# Designing a minibinder for a DUF4242 domain-containing protein

The site on this DUF4242 domain-containing protein from a Bacteroidota bacterium posed a mixed chemical problem. A helix and neighbouring strands offered nonpolar side chains, while a strand edge and the C-terminal tail offered polar backbone groups. An 89-residue binder had to cover the former without stranding the latter away from hydrogen-bond partners.

Target sequence: MLVIAQHTKITDPQAFWAKAQSVIGATPAGTSVLSVFPSQDGKTGTCIWEAQSADQLQQFLDEASEGLATNFCYEVNEAAGIGLPERKKEAALN

Starting binder sequence: DEWKLNVAMMMLLNGSERGMRLGVRAFVRLLRENRDDEGKRRSFLRQFVSVAKSKMSEKAYRRFLRYMRRRLRKNGLDVDLFEEVVREQ

The predicted pose of the binder on its target:
């Protein structure tokens, strides 16, 4: 399903975004980032994920961020959504 | 600027071809922002290529290199600098 992840209170953008890069290859099954929208100063961010649930993604992000951000996840109403990322061209990079 | 490089790397490494293409496009945009600073472009290229080679399979890395060359040429950026960095890896 599509899940929004909001990251706030990023006091150290260098540390947070480096941590995000370091863990992105080890996400849980069925979990991958589709879009990334950092704020101008990198201190907040909104991302769109493929995930099994909002709760599972919330738990993963809370653990992985190690307190570098406050995370809030919610499931997208895909029928009402506008501008959602396309997934039909998604292919594994081997 | 360093955190912007990490955002591009994050997308580069998400495990999909779409992610690789989006990551490369974001990275090329970062290079364009620094077109007047060859030292910084060289430093960014070294970091980006190093991460790609370290984390991608050999096949994925070759696709990454091909797509990088295409995007650099399309944007009028110095492909020779990129090739020099690739040879260093």
């Amino acid at each position: 399903m599509l899940v929004i992840a909001q990251h706030t209170k990023i006091t150290d953008p260098q540390a947070f975004w480096a941590k995000a890069q370091s863990v992105i290859g080890a996400t849980p099954a069925g979990t991958s980032v589709l879009s990334v929208f950092p704020s101008q100063d990198g201190k907040t961010g909104t991302c769109i994920w493929e995930a099994q649930s909002a709760d599972q993604l919330q738990q993963f992000l809370d653990e992985a961020s190690e307190g570098l951000a406050t995370n809030f996840c919610y499931e997208v109403n895909e029928a009402a959504g506008i501008g959602l990322p396309e997934r039909k061209k998604e292919a594994a990079l081997n | 600027d360093e955190w912007k490089l990490n955002v591009a790397m994050m997308m580069l490494l998400n495990g999909s071809e779409r992610g690789m293409r989006l990551g490369v496009r974001a990275f090329v945009r970062l290079l364009r922002e620094n077109r007047d600073d060859e030292g910084k472009r060289r430093s960014f290229l070294r970091q980006f290529v190093s991460v790609a080679k370290s984390k991608m399979s050999e096949k994925a890395y070759r696709r990454f290199l091909r797509y990088m060359r295409r995007r650099l040429r399309k944007n009028g950026l110095d492909v020779d600098l990129f090739e020099e960095v690739v040879r260093e890896q």

All structures and binding effects here were model predictions, and experiments might show otherwise. Each design was made from, and compared with, the baseline, meaning the best design up to that point.

## Glu2 to Tyr, Trp3 to Met, Asn6 to Met

These mutations in the binder's first helix seemed to hurt predicted binding badly. Trp3 had spanned the target's Pro13, Gln14, Trp17, Pro38, Asp41 and Gly42, whereas methionine reached only Trp17, Pro38 and Gly42. The binder's Tyr2 gained the target's Ala18, and Met6 its Gln21. Losing the broad indole ring was a plausible cause, though it was not tested alone. The baseline stood.

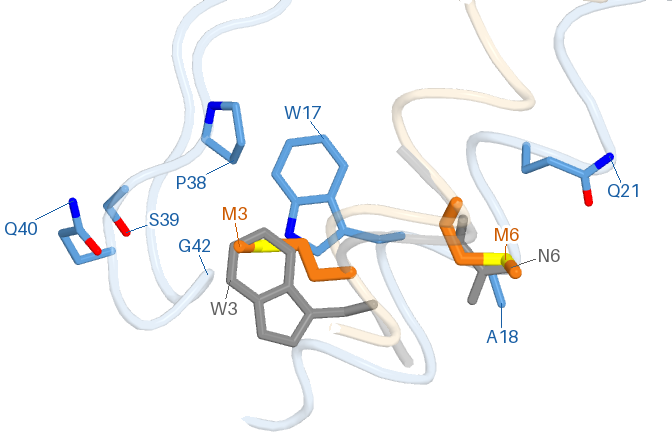
Binder Trp3 to Met and Asn6 to Met near target Trp17, Gln21 and Pro38, with old side chains gray, new ones orange and target residues blue. Dashes in these pictures mark polar contacts in a single prediction; the text goes by what most predictions agree on, which may be fewer bonds.

## Ser57 to Ile

Once this loop mutation was introduced, the modelled interaction weakened. The binder's serine had hydrogen-bonded to the backbone of target Asn94. Isoleucine could only rest against that residue, which apparently did not repay the lost bond. Serine stayed.

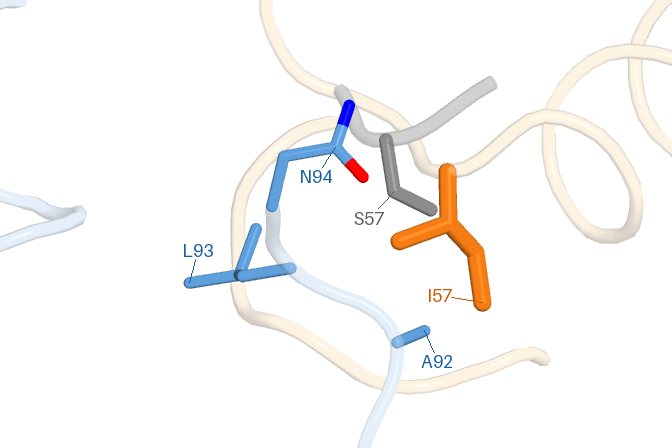
Binder Ser57 to Ile beside target Leu93 and Asn94.

## Asn14 to Gln, Met56 to Tyr, Ser57 to Asn

Together, these mutations made the binder a better predicted partner. In its first helix, Gln14 kept the hydrogen bond to the backbone of target Val33 and added packing there. In its loop, Tyr56 lay against target Leu93, which methionine had only grazed, and Asn57 both bonded to and packed against target Asn94. Each added contact without giving up a bond, so none could be singled out. All three entered the baseline.

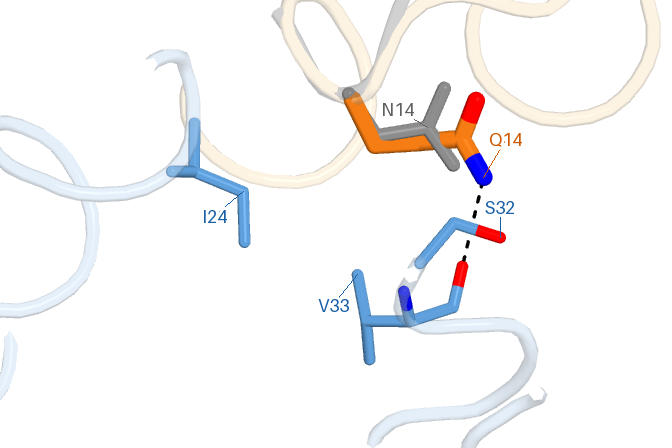
Binder Asn14 to Gln near target Ile24, Ser32 and Val33.

## Asn6 to Asp, Leu13 to Tyr, Tyr56 to Met

This combination seemed to hurt computed binding. The binder's Asp6 traded a hydrogen bond to target Gln21 for one to the Ala18 backbone, while its Tyr13 bonded to Gln21 instead. However, binder Met56 lost hold of target Leu93, and binder Met10 slipped off target Ile24 and Val36. The lost nonpolar packing may have outweighed the new bonds. The mutations were dropped.

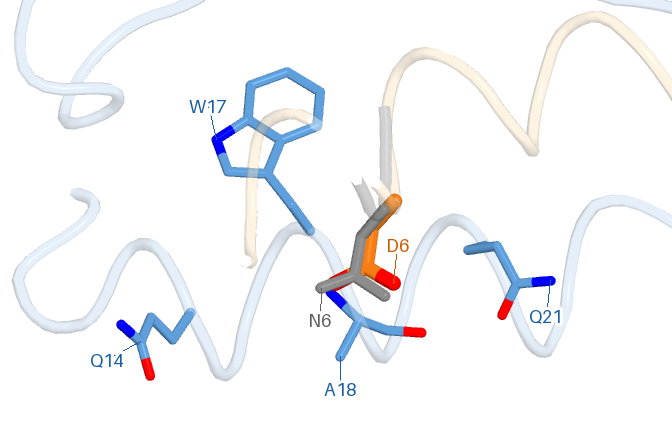
Binder Asn6 to Asp near target Trp17, Ala18 and Gln21.

## Met10 to Phe, Gln14 to Arg, Leu22 to Ser

With these in place, the predicted interaction weakened sharply. The binder's Phe10 kept methionine's partners and added target Val33, and its Arg14 formed a salt bridge with target Glu90. Ser22, in the second helix, lost a faint contact with target Leu34. Binder Trp3 and Asn6 also lost hydrogen bonds, suggesting that the bulkier residues had disturbed the first helix's seating. None was kept.

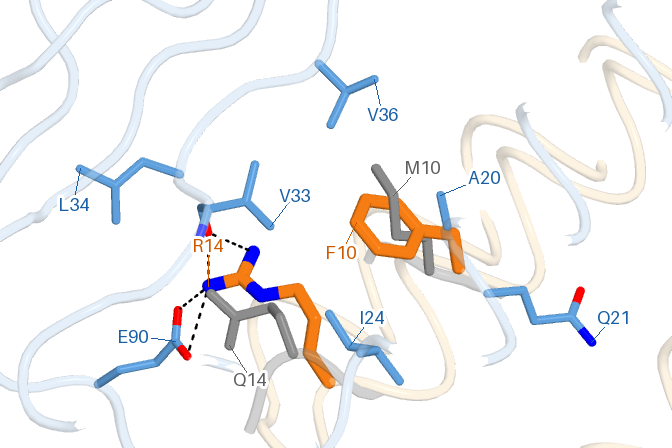
Binder Met10 to Phe and Gln14 to Arg near target Ile24, Val33, Val36 and Glu90.

## Ser16 to Thr

This mutation left the binder's expected affinity about the same. The loop serine had brushed target Leu93, and threonine brushed Glu90 and Ala91 as well. Such glancing contacts probably gave the extra methyl group little to do. The baseline stood.

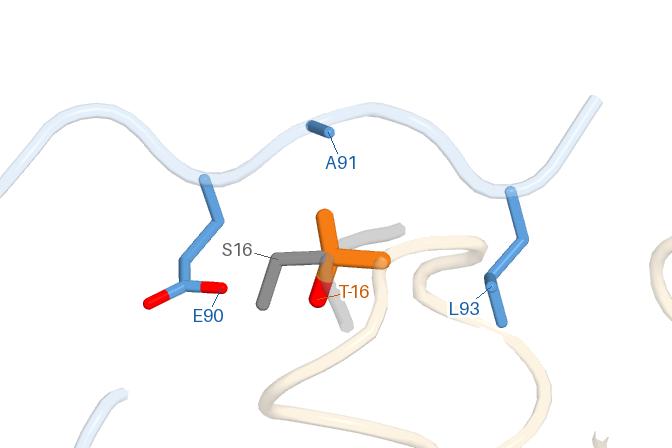
Binder Ser16 to Thr near target Glu90, Ala91 and Leu93.

## Val7 to Ala, Gly15 to Ala, Arg18 to Lys

These changes seemed to hurt modelled binding greatly. The binder's shorter Ala7 no longer reached target Val36. In the second helix, Lys18 gave up arginine's hydrogen bond to the backbone of target Leu34 and bonded to Glu86 and Glu90 instead. Binder Ala15 gained contacts with target Leu93 and Asn94, but grip on the tail perhaps could not replace grip on the strand. All were discarded.

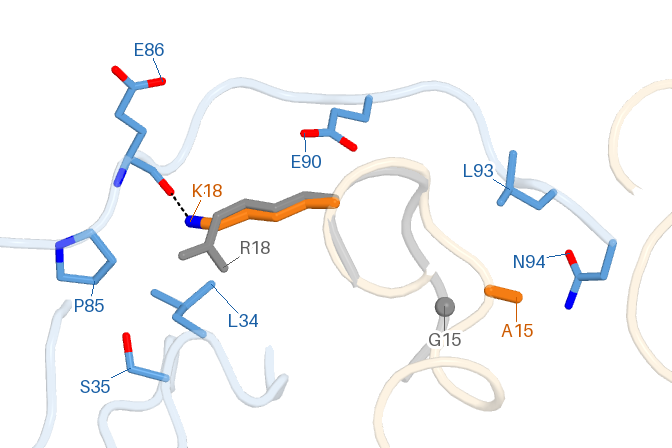
Binder Arg18 to Lys and Gly15 to Ala near target Leu34, Glu86, Glu90 and Leu93.

## Ala60 to Gly

Once glycine entered the binder's fourth helix, the predicted interaction strengthened. Alanine had packed against target Leu93, which glycine hardly touched. Elsewhere, binder Leu13 gained packing on target Gln21 and Ile24, and binder Gln14 on Ile24. Removing a methyl group may have let the partners settle together, but similar gains had appeared in designs that did not improve, so the cause remained uncertain. Gly60 joined the baseline.

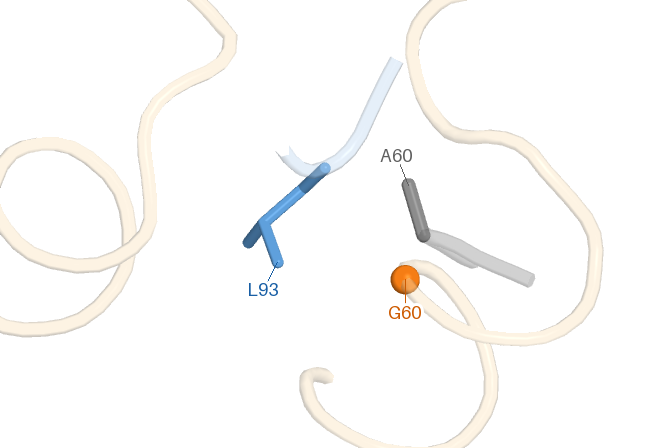
Binder Ala60 to Gly beside target Leu93.

## Leu12 to Val

The binder was predicted to bind much as before with this mutation. Although it lay in the first helix, neither side chain made lasting contact with the target. Leucine was retained.

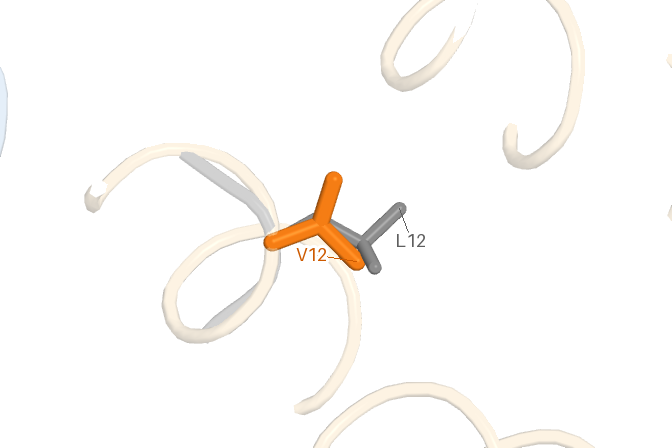
Binder Leu12 to Val, with no target residue near enough to draw.

## Asn6 to Pro, Ser16 to Thr, Asn57 to Ser

This set seemed to do little to computed binding. The binder's Pro6 lost the hydrogen bond to target Gln21 but kept packing on Trp17 and Ala18, and its Thr16 leaned on target Glu90. Binder Ser57 bonded to the backbone of target Leu93 in place of Asn94, consistent with a small polar residue sufficing there. The baseline was unchanged.

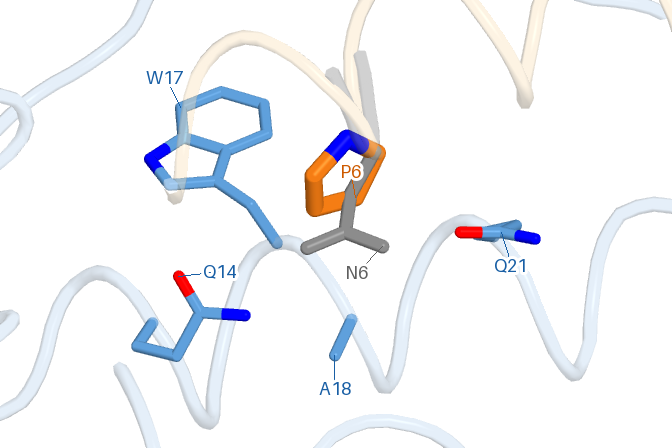
Binder Asn6 to Pro near target Trp17, Ala18 and Gln21.

## Glu2 to Tyr, Arg18 to His, Tyr56 to Thr

Once these were introduced, the modelled interaction became far weaker. The binder's Tyr2 remained peripheral, and Thr56 still met target Leu93. His18 retained target Glu90 but lost both packing and hydrogen bonding to Leu34. As with lysine, losing arginine's link to the strand accompanied a large decline, although neither replacement was tested alone. None was adopted.

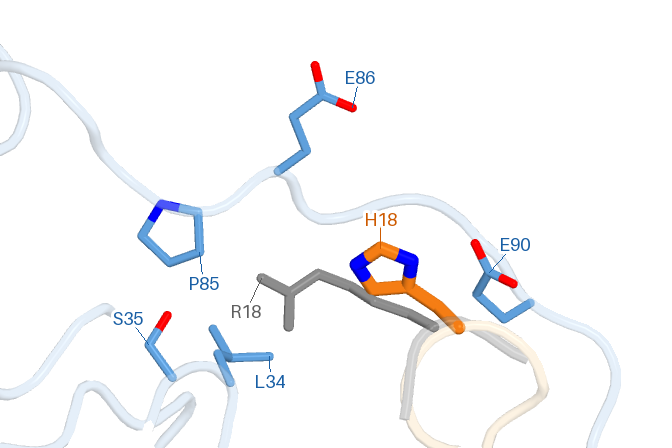
Binder Arg18 to His near target Leu34, Ser35 and Glu90.

## Met9 to Ala, Gln14 to Val, Met68 to Ala

These mutations improved the binder's predicted affinity. Its Ala9 still touched target Gln21, and position 68, in the fourth helix, made no steady contact before or after. Val14 gave up the hydrogen bond to target Val33 and the packing on Ile24, only skimming Ser32 and Val33. The contacts did not explain the gain, but they showed that this bond was dispensable. All three were carried forward.

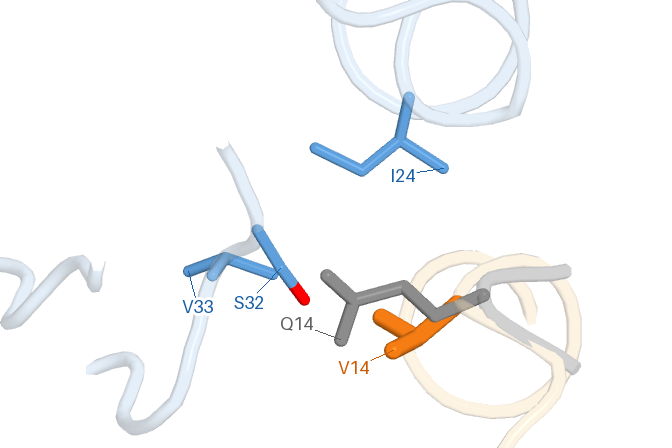
Binder Gln14 to Val near target Ile24, Ser32 and Val33.

## Glu17 to Asp

This change in the binder's second helix seemed to make little difference to predicted binding. The shorter acid no longer lay close to the like-charged target Glu90, and the main-chain hydrogen bond to Ala91 survived. The repulsion had probably been minor. Glutamate stayed.

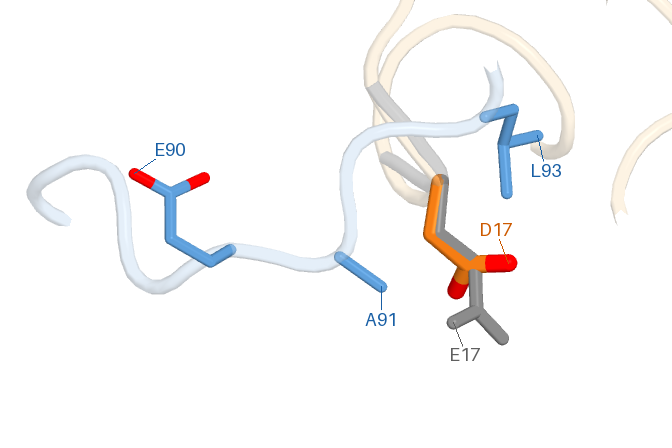
Binder Glu17 to Asp near target Glu90 and Ala91.

## Leu13 to Thr, Gly15 to Val, Glu17 to His

With these mutations, the computed interaction weakened. The binder's Thr13 kept target Ile24 but lost Gln21. Its Val15 and His17 packed against the tail, yet their main-chain hydrogen bonds to target Leu93 and Ala91, respectively, disappeared. Added bulk may have disrupted the backbone pairing. The baseline stood.

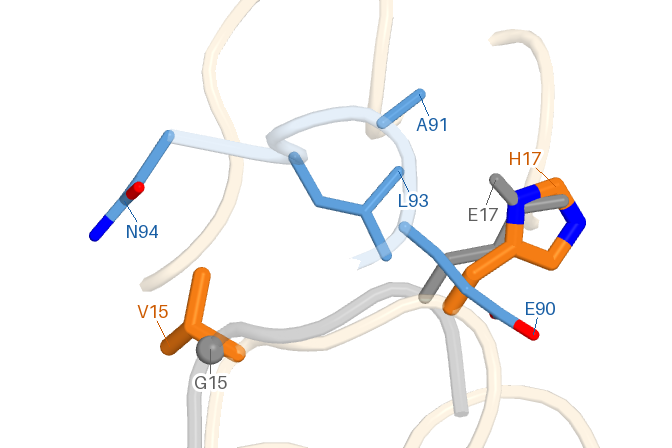
Binder Glu17 to His and Gly15 to Val near target Glu90, Ala91, Leu93 and Asn94.

## Tyr56 to Lys

This mutation made the binder a poorer predicted partner. Lysine did not maintain the ring's packing on target Leu93, and binder Gly15 and Glu17 lost their backbone bonds to the tail. The tyrosine had probably helped hold the tail in position, and it was retained.

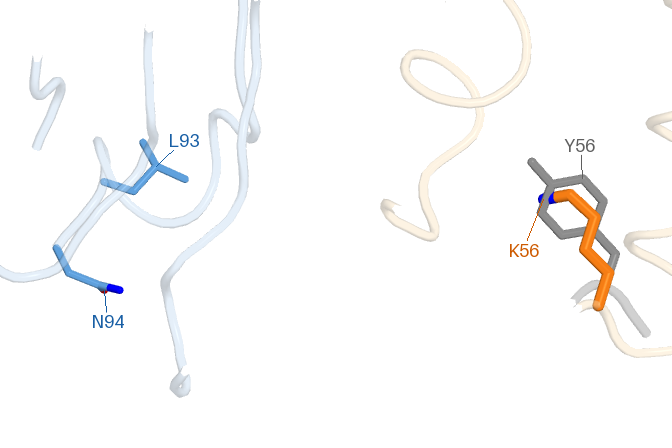
Binder Tyr56 to Lys near target Leu93 and Asn94.

## Glu2 to Gln, Trp3 to Tyr, Asn6 to Asp

These changes seemed to hurt expected binding severely. The binder's Gln2 lost a marginal contact, and Asp6 lost the hydrogen bond to target Gln21. Binder Tyr3 bonded to the backbone of target Gln40 but, of tryptophan's partners, kept only Trp17 and Gly42. Like methionine, the smaller ring covered less of this surface, a likely contributor. All were dropped.

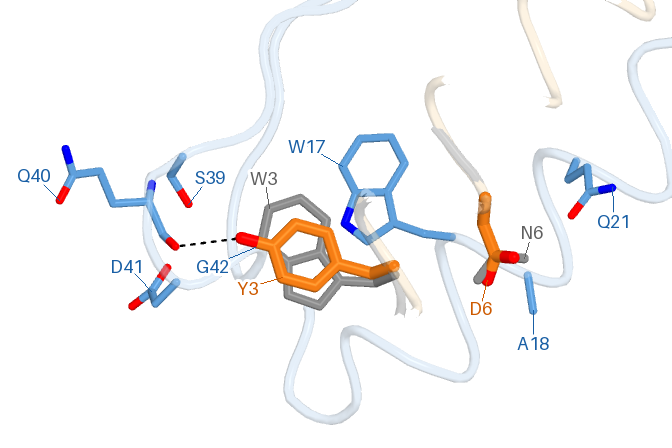
Binder Trp3 to Tyr and Asn6 to Asp near target Trp17, Gln21, Gln40 and Gly42.

## Met10 to Arg

Once arginine was introduced, the predicted interaction weakened drastically. The binder's methionine had nestled among target Ala20, Gln21, Ile24 and Val36. With arginine, no binding arrangement could be modelled reliably, so its contacts were unknown. Burying a charge in this largely nonpolar patch was probably too costly. Methionine stayed.

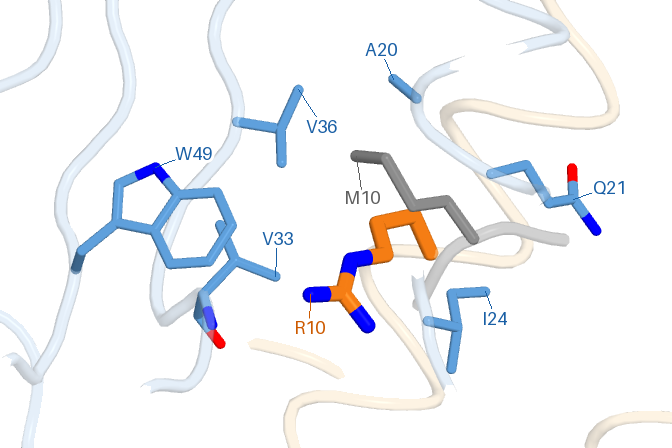
Binder Met10 to Arg near target Ala20, Ile24 and Val36.

## What the predictions favored

The best design combined Met9 to Ala, Asn14 to Val, Met56 to Tyr, Ser57 to Asn, Ala60 to Gly and Met68 to Ala. Its predicted binding was far better than the starting binder's, and its interface was modelled with confidence.

Final binder sequence: DEWKLNVAAMMLLVGSERGMRLGVRAFVRLLRENRDDEGKRRSFLRQFVSVAKSKYNEKGYRRFLRYARRRLRKNGLDVDLFEEVVREQ

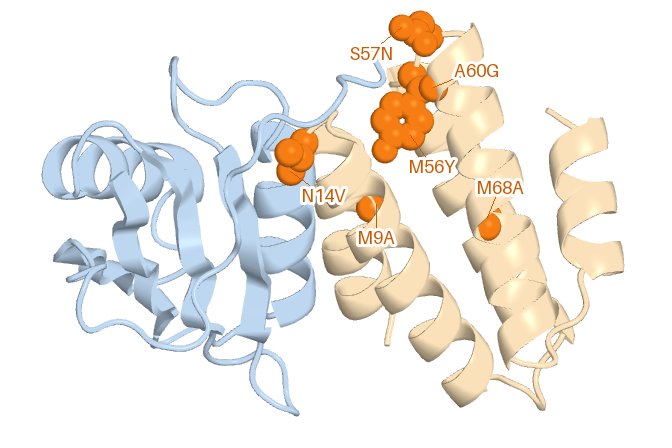
The final complex, with the target pale blue, the binder pale orange and side chains that differ from the start as orange spheres.

Against the target's helix and strands, the predictions favored a broad tryptophan at binder position 3, valine at 7 and an uncharged, flexible methionine at 10. Arginine at binder position 18 linked to the backbone of target Leu34. Of these preferences, only the cost of arginine at 10 was isolated by a single mutation.

Along the target's tail, they favored tyrosine at binder position 56 to cover Leu93, a small hydrogen-bonding side chain at 57, and glycine at 60. Binder positions 15 and 17 supplied backbone pairing, while 12 and 16 tolerated conservative changes.

The predictions argued against positive charge at binder positions 10 and 56, a purely nonpolar side chain at 57, and, less conclusively, smaller residues at 3 and 18. New hydrogen bonds or salt bridges did not rescue designs that loosened these main contacts.